The target is the bifunctional 4-hydroxy-2-oxoglutarate aldolase/2-dehydro-3-deoxy-phosphogluconate aldolase from Bacillota.

Target sequence: MKKWEDLIRLKESGLIAVIRRPKKSQIHYIAEALVEGGTGALEITLDTPGALEMISELKEKFNDLVLVGAGTVLDAVSAKSAIDAGSDFIFCPSFDVETIQMTNRYGKISIPGVMTPTEIVQAYSAGADLLKIFPGGALGENYIKDLQGPLGHIPMMPTGGVNLDNVETFIKNGAVAVGAGGSLVDAKAIAEERYEVLTEISKEFIKRIQNARS

Starting minibinder, our first reference: GVEEVRAALREYREELEEFLREFALANGRPDGEFGPDMLNEEEREMYQELRARMEHVDEHPEDFKDATEMGMYIKPHLDQLAERIVRSQRQ

Backbone model:
């Protein structure tokens, strides 16, 4: 039941922050700002130096206040390492059955990257909990809408190119959540150590997500 | 084929049984034995629909081309039931 509790919390926020290659000295400030703004899940990309340590530290710090997971997970071995570090979810750019099965084996949220209806159906049937539609912005909001007709019972979250201008439409068109990178985790604000900017952006994303659900 | 469909059905059945065992433990059944009377009316109807679908697969696995086709017949209902039960417990 724990995985389903986590999945419900993720969907309630509707926002996953994609945090690519943060500095170790800044990750706690970044995470605090995003959580204060209402971001429900924090993804640390595994290409980040020290990613597993960051996941463990953030999970210990926040416990149940936010989900913490791994991104850019390409295989089952990497998934297992991220699970051992305390990940609540495994976020993949691609569809790999062995990675999905490894994630399911340990009762964690599986979020493989897919693009086509065939990939969506196959990944869902293999055990995926959410389907990351990637690249979301390039495919567009209407692509999500069109998928709902035949596949609307499968929970989808666009990632890649999601921003404040399109998030409301993605949710209105049937997305259950979104992944946001640089449009939320603003590199300039981080370089200037203006972490309150991330809080402000996160609040605006949450507001627009909630507006779309009304 | 039939063997693939049957194997996949066992996996879904085991998933449902483990989920319901955890639910029973959390709701005053220290033996972990689930009964449908533990569910509210809407949840019970969803449970009965899921069980009927699983029984259909068990009796007629040949109606499904492969595990993917059977999975689309079962998994959405399993996921919907699990989510509904957990949402009710949070309230």
């Amino acid at each position: 039941m724990k995985k389903w509790e986590d999945l419900i919390r993720l969907k309630e926020s509707g926002l996953i922050a994609v945090i690519r290659r943060p500095k170790k000295s800044q990750i706690h400030y970044i995470a605090e700002a995003l959580v204060e703004g209402g971001t429900g899940a924090l993804e640390i990309t595994l290409d980040t130096p020290g990613a597993l340590e960051m996941i463990s530290e953030l999970k210990e710090k926040f416990n149940d206040l936010v989900l913490v997971g791994a991104g850019t997970v390409l295989d089952a071995v990497s998934a297992k390492s991220a699970i051992d570090a305390g990940s609540d979810f495994i976020f993949c750019p691609s569809f790999d059955v062995e990675t999905i099965q490894m994630t399911n084996r340990y009762g964690k949220i599986s979020i493989p990257g897919v693009m086509t209806p065939t990939e969506i159906v196959q990944a869902y049937s293999a055990g995926a909990d959410l389907l990351k539609i990637f690249p979301g912005g390039a495919l567009g909001e209407n692509y999500i809408k069109d998928l709902q007709g035949p596949l609307g019972h499968i929970p989808m979250m666009p990632t890649g190119g999601v921003n404040l201008d399109n998030v409301e439409t993605f949710i209105k068109n049937g997305a259950v959540a979104v992944g946001a990178g640089g449009s939320l985790v603003d590199a300039k604000a981080i370089a200037e150590e203006r972490y309150e900017v991330l809080t402000e952006i996160s609040k605006e994303f949450i507001k627009r997500i909630q507006n779309a659900r009304s | 084929g039939v063997e693939e469909v049957r194997a996949a059905l066992r996996e879904y059945r085991e998933e449902l049984e483990e989920f319901l065992r955890e639910f029973a433990l959390a709701n005053g059944r220290p033996d972990g034995e689930f009964g449908p009377d533990m569910l509210n009316e809407e949840e019970r109807e969803m449970y009965q629909e899921l069980r009927a679908r699983m029984e259909h697969v068990d009796e007629h696995p040949e109606d499904f081309k492969d595990a993917t086709e059977m999975g689309m017949y079962i998994k959405p209902h399993l996921d919907q039931l699990a989510e509904r039960i957990v949402r009710s417990q949070r309230q």

All structures and effects on binding described here are computed predictions, not measurements.

We begin with two substitutions, F19Y in the binder's helix 1 and M72L in helix 3. The predicted binding verdict is strongly unfavorable. Tyr19 keeps phenylalanine's contacts with target Met1 and Trp4. Met72, however, reaches target Val121, Tyr124, His153 and Ile154, while the shorter, branched leucine retains only Val121. Binder Glu83 also loses its salt bridge to target Lys11. Lost reach at position 72 is a plausible cause, though the pairing prevents firm blame.

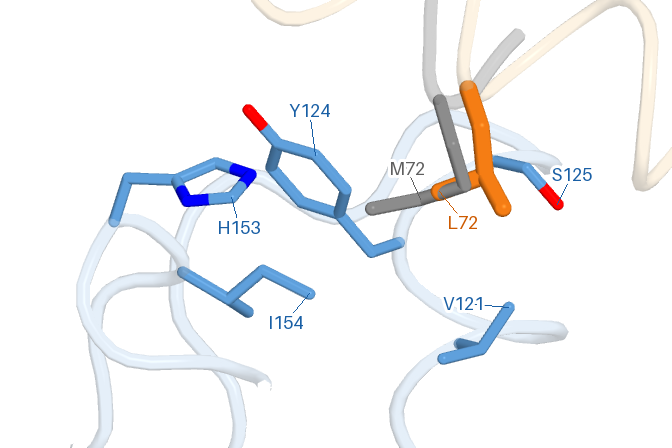
M72L beside target Val121, Tyr124, His153 and Ile154, with the old side chain gray, the new one orange and target residues blue. Each close-up shows one of several predicted models, with close polar atoms joined by dashes; the text follows the consensus of the predictions, so the two can differ.

In the K75Y candidate, changed in helix 3, the modelled association is much weaker than in the reference. Lys75 lies against target Tyr124 and Gly127 and hydrogen-bonds to the backbone of Ala128. Tyrosine keeps only Gly127, and binder Thr68 loses hold of target Ser125. A rigid ring seems a poor replacement for a flexible chain whose amine can reach the backbone.

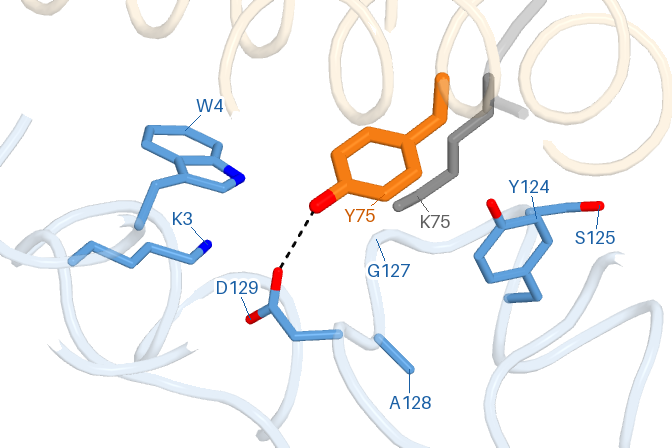
K75Y with target Tyr124, Gly127, Ala128 and nearby residues.

With V86L and R90L, near the end of helix 3, affinity is estimated to be far below the reference's. Leu86 keeps valine's contacts with target Trp4, Glu5 and Ile8 and adds Met1. Leu90 still meets Ile8 but cannot form arginine's salt bridge to target Glu12. The missing charge pair or crowding at position 86 could be responsible.

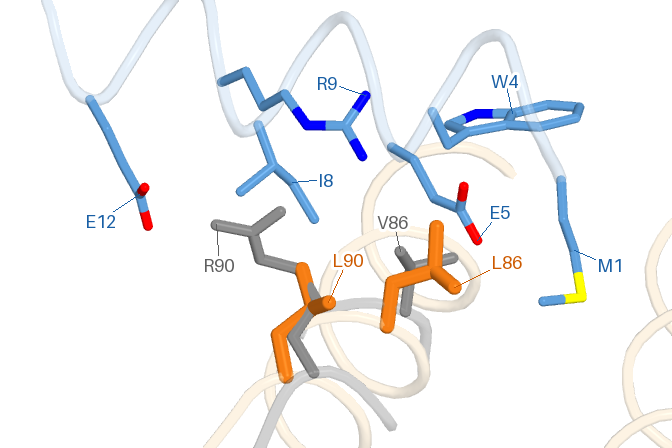
V86L and R90L with target Met1, Trp4, Glu5, Ile8 and Glu12.

If you make V86Q alone, predicted binding drops sharply. The candidate cannot be placed reliably on the target, so its contacts are unknown. We can only infer that a longer, polar side chain is ill suited to valine's place beside target Trp4 and Ile8.

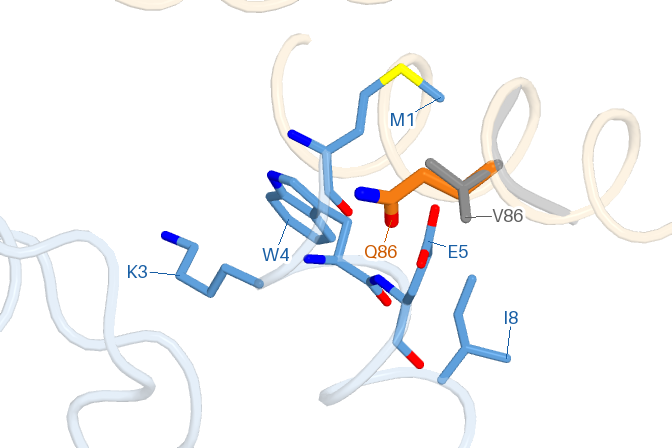
V86Q laid onto the reference's pose, near target Trp4, Glu5 and Ile8.

A82L, in helix 3, is predicted to be favorable for binding. Both alanine and leucine touch target Trp4, so no new partner is involved. The larger hydrophobic side chain probably covers more of the indole ring. This candidate becomes the reference.

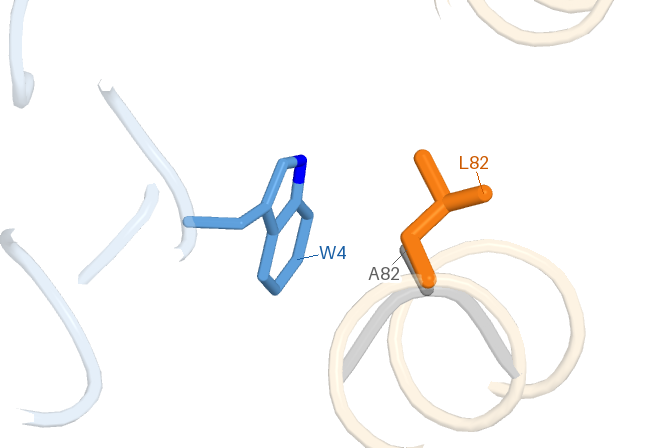
A82L next to target Trp4.

For K75N, the computed outcome against the new reference is strongly negative. Asparagine touches target Tyr124 and hydrogen-bonds to its backbone, but gives up Gly127 and the bond to Ala128. Polarity alone is apparently not enough here, and lysine's length or charge may be needed.

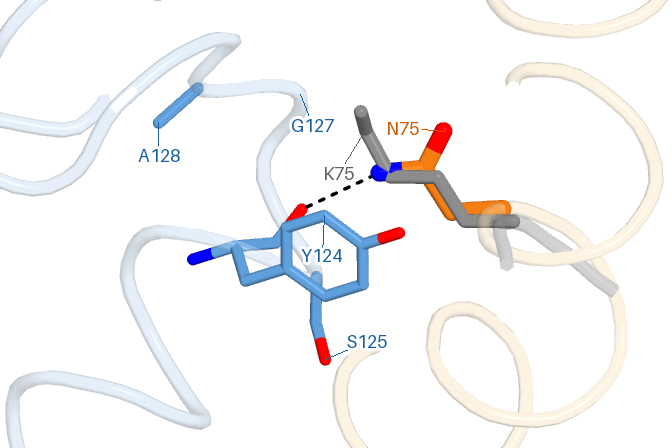
K75N with target Tyr124, Ser125, Gly127 and Ala128.

Looking at K75F with its neighbor P76A, the predicted verdict is heavily unfavorable. Phenylalanine preserves the contacts with target Tyr124 and Gly127 but cannot hydrogen-bond to Ala128. Alanine keeps Tyr124 but loses proline's contact with target His153, and binder Met72 lets go of His153 and Ile154. Either substitution may contribute, although the result fits the earlier ones at position 75.

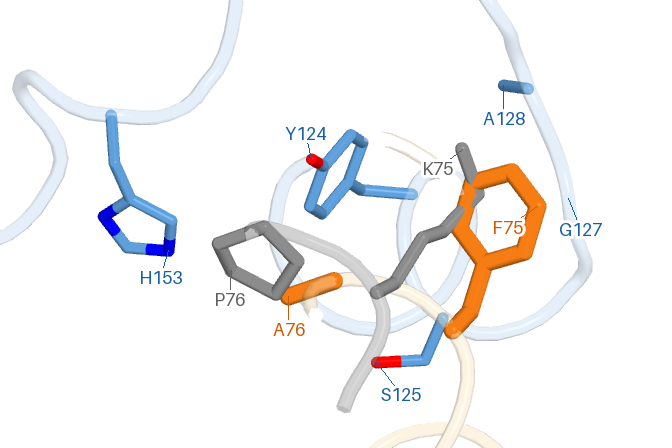
K75F and P76A with target Tyr124, Gly127, Ala128 and His153.

In the E83Q candidate, altered in helix 3, the association is predicted to be weaker than in the reference. Glu83 touches target Trp4 and Ile8 and forms a salt bridge with Lys11. Glutamine keeps Trp4, loses Ile8 and offers Lys11 only a neutral hydrogen bond. Since the two side chains have similar shapes, the charge probably matters.

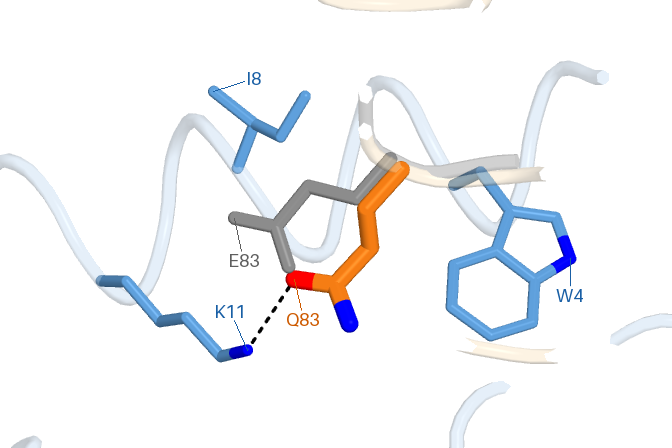
E83Q with target Trp4, Ile8 and Lys11.

The candidate combining E18D in helix 1 with L82A has a lower estimated affinity than the reference. Neither acid at position 18 makes a lasting contact with the target. Ala82 still touches target Trp4, but with only a methyl group. Reversing the earlier gain is the likely explanation, and we keep Leu82.

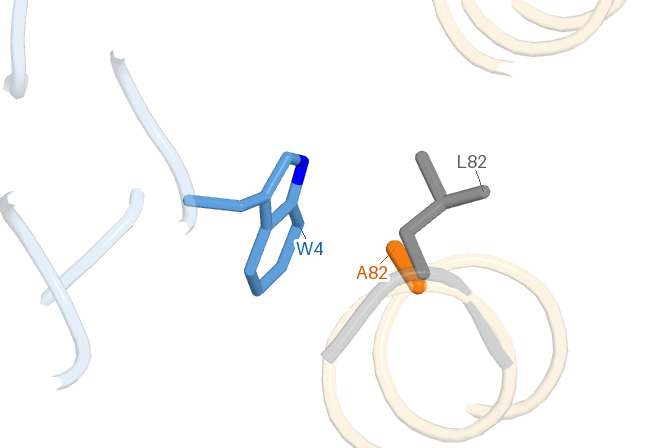
L82A beside target Trp4.

If you make E3A, at the start of helix 1, predicted binding stays about level. Neither glutamate nor alanine engages the target, so this charge appears dispensable. The reference is unchanged.

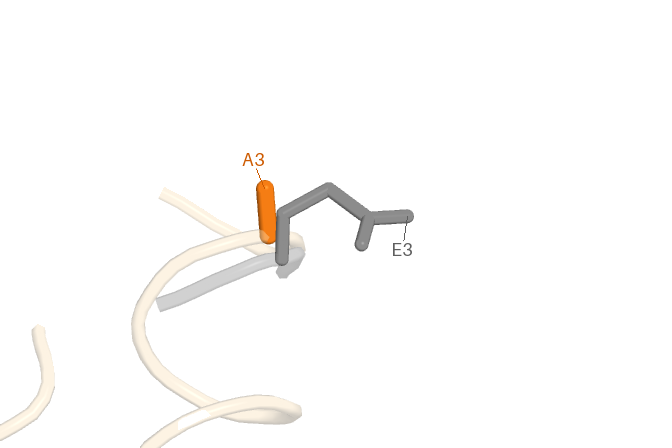
E3A, with no target residue close enough to draw.

Y12F, also in helix 1, is computed to be roughly neutral for binding. Removing the hydroxyl removes a hydrogen bond to the backbone of target Ser125, which phenylalanine only grazes. Binder Met72 trades target His153 and Ile154 for Ser125, and binder Thr68 loses its hydrogen bond to Ser125. Evidently some contacts can be lost or exchanged at little predicted cost. Tyr12 stays.

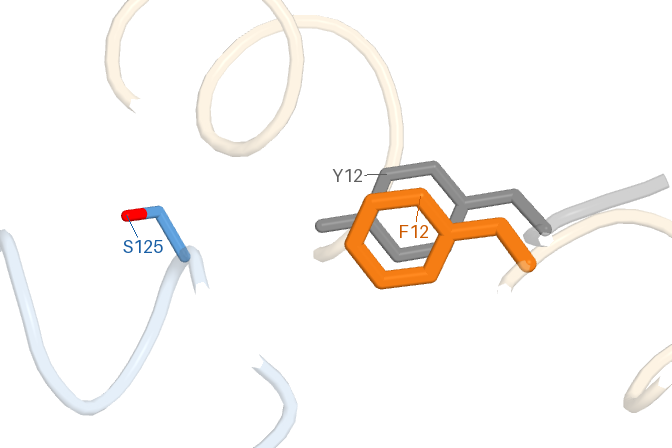
Y12F near target Ser125.

For G35S, in a binder loop, the computed outcome is essentially flat. Serine restricts the backbone more than glycine does, but neither residue holds a contact with the target. We retain the reference.

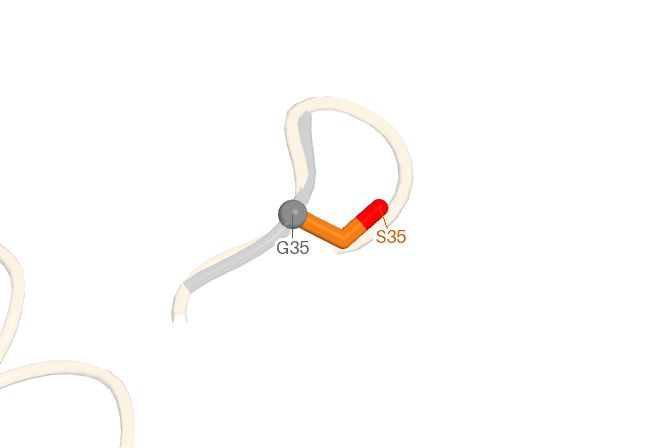
G35S, with no target residue within drawing range.

Looking at E22D in helix 1 with M38L in a loop, the predicted verdict is neutral. Glu22 touches target Met1 and hydrogen-bonds to its backbone, whereas the shorter aspartate keeps the contact without the bond. Position 38 stays clear of the target with either residue. The bond to Met1 seems to count for little, and neither substitution is kept.

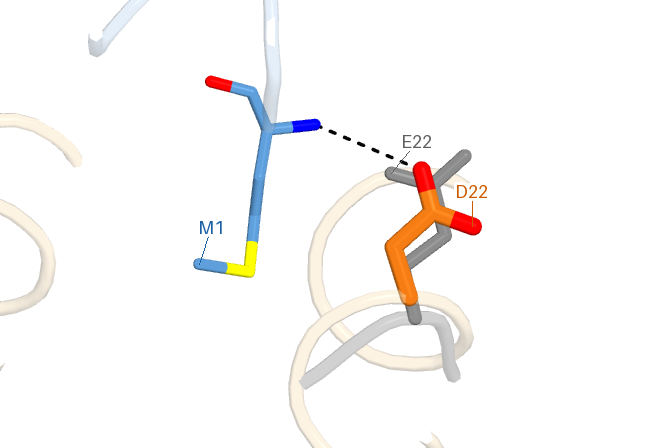
E22D beside target Met1.

In the F23E candidate, changed in helix 1, the modelled association is weaker than in the reference. Phe23 rests against target Met1, which glutamate scarcely reaches. A new salt bridge between binder Arg87 and target Glu12 does not make up the difference. A carboxylate is presumably a poor partner for methionine, and losing the ring may also disturb the binder's own packing.

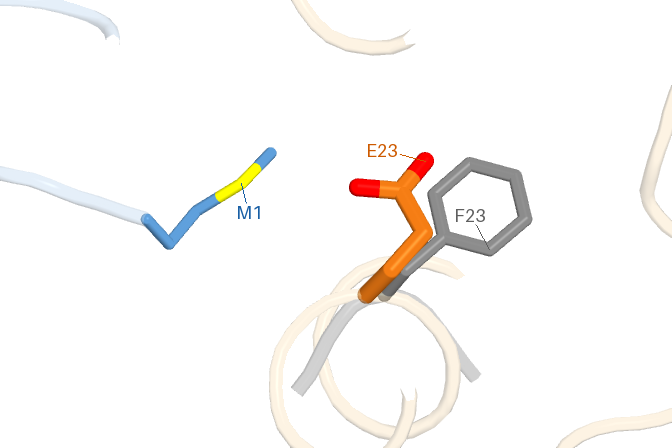
F23E beside target Met1.

With F19G and K75P together, estimated affinity is far lower than the reference's. No trustworthy arrangement of the complex emerges, so we can reason only from what is removed: the ring against target Met1 and Trp4, and the lysine that reaches target Ala128. Glycine and proline also tend to destabilize helices. Their separate effects are unknown.

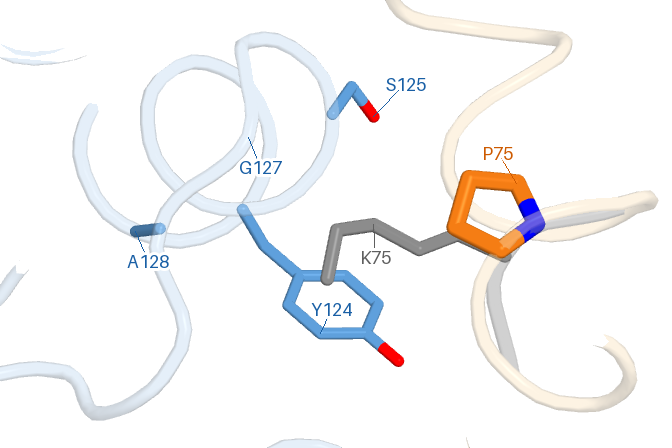
K75P laid onto the reference's pose, near target Tyr124, Gly127 and Ala128.

If you make G1S at the binder's N-terminus along with E22D, predicted binding hardly moves. Binder position 1 has no stable target partner before or after. This time Asp22 keeps both the contact with target Met1 and the backbone hydrogen bond. Either acid seems acceptable here, and the reference stands.

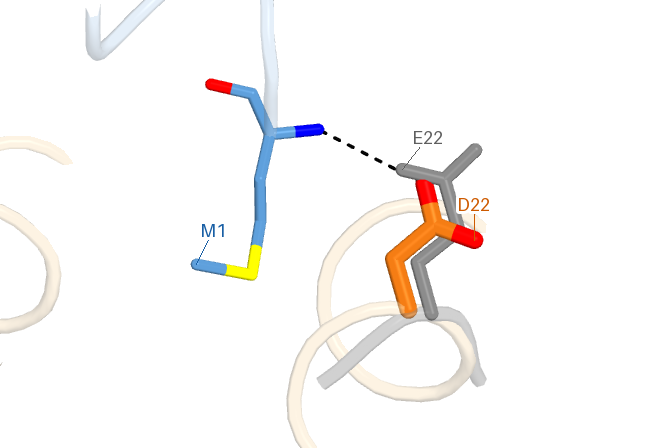
E22D with target Met1.

T68Q with L82M, both in helix 3, is predicted to be unfavorable for binding. Thr68 touches target Val121 and Gln122, and its backbone hydrogen-bonds to Ser125. Glutamine touches all three but lacks that bond, and binder Met72 loses target Ile154. Met82 still meets target Trp4, perhaps less snugly than leucine. Similar losses were tolerated with Y12F, so the contacts do not settle the cause.

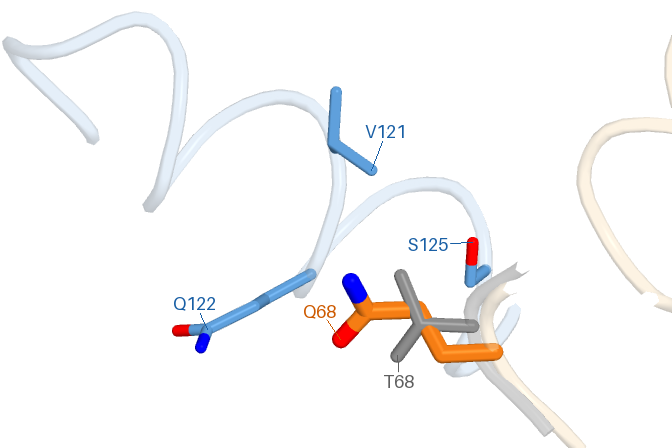
T68Q with target Val121, Gln122 and Ser125.

For G35S combined with I74V in helix 3, the computed outcome is positive. Neither position contacts the target steadily, before or after, but binder Glu15 gains a hydrogen bond to target Trp4. Because G35S alone was neutral, the gain probably comes from I74V or from the combination. The smaller valine might let the helices settle differently, though the contacts reveal no direct mechanism. This candidate becomes the reference.

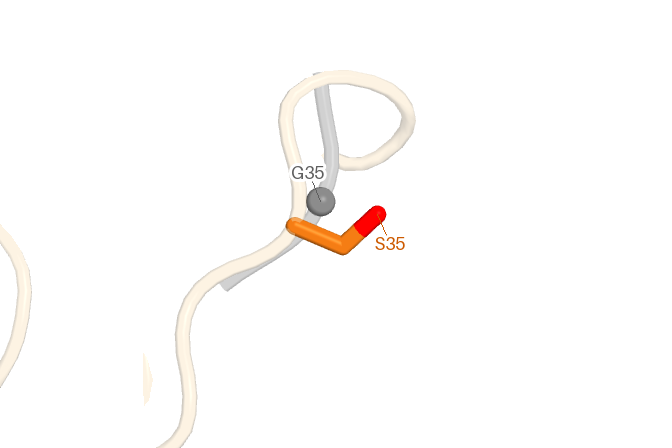
G35S, with no target residue near enough to be shown.

That reference is the best design overall. It carries G35S, I74V and A82L, has a confidently modelled interface, and is predicted to bind far better than the starting design.

Final sequence: GVEEVRAALREYREELEEFLREFALANGRPDGEFSPDMLNEEEREMYQELRARMEHVDEHPEDFKDATEMGMYVKPHLDQLLERIVRSQRQ

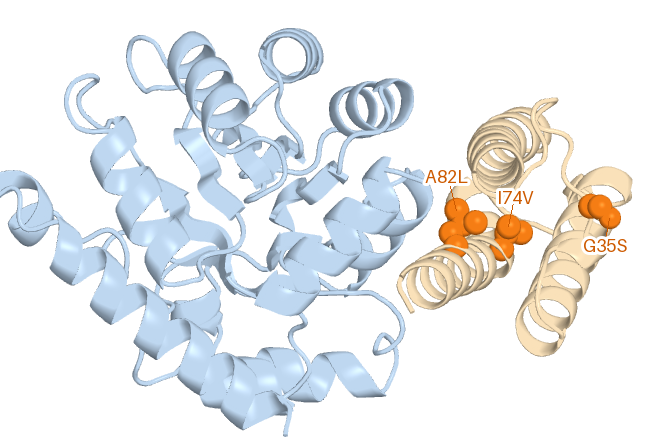
The final complex, with the target pale blue, the binder pale orange and side chains that differ from the start as orange spheres.

What does this target want? The predictions favor hydrophobic cover over its N-terminal region: binder Phe19 and Phe23 against Met1, Phe19 and Leu82 against Trp4, and compact Val86 against Trp4 and Ile8. Alongside, they favor complementary charges, with binder Glu83 facing target Lys11 and, less certainly, binder Arg90 facing target Glu12.

Around target Tyr124, the predictions favor keeping the long, flexible Lys75, which reaches the Ala128 backbone. Binder Met72, Pro76 and Thr68 are also worth keeping, though they were changed only in pairs, and Asp79 hydrogen-bonds to Tyr124 but was never varied. Binder positions 3, 12, 22 and 35 tolerate the changes tried, and Val74 with Ser35 suggests that residues without target contacts can still help. The predictions argue against replacing Lys75, neutralizing Glu83, shrinking Leu82, or putting glutamate at position 23 or glutamine at position 86.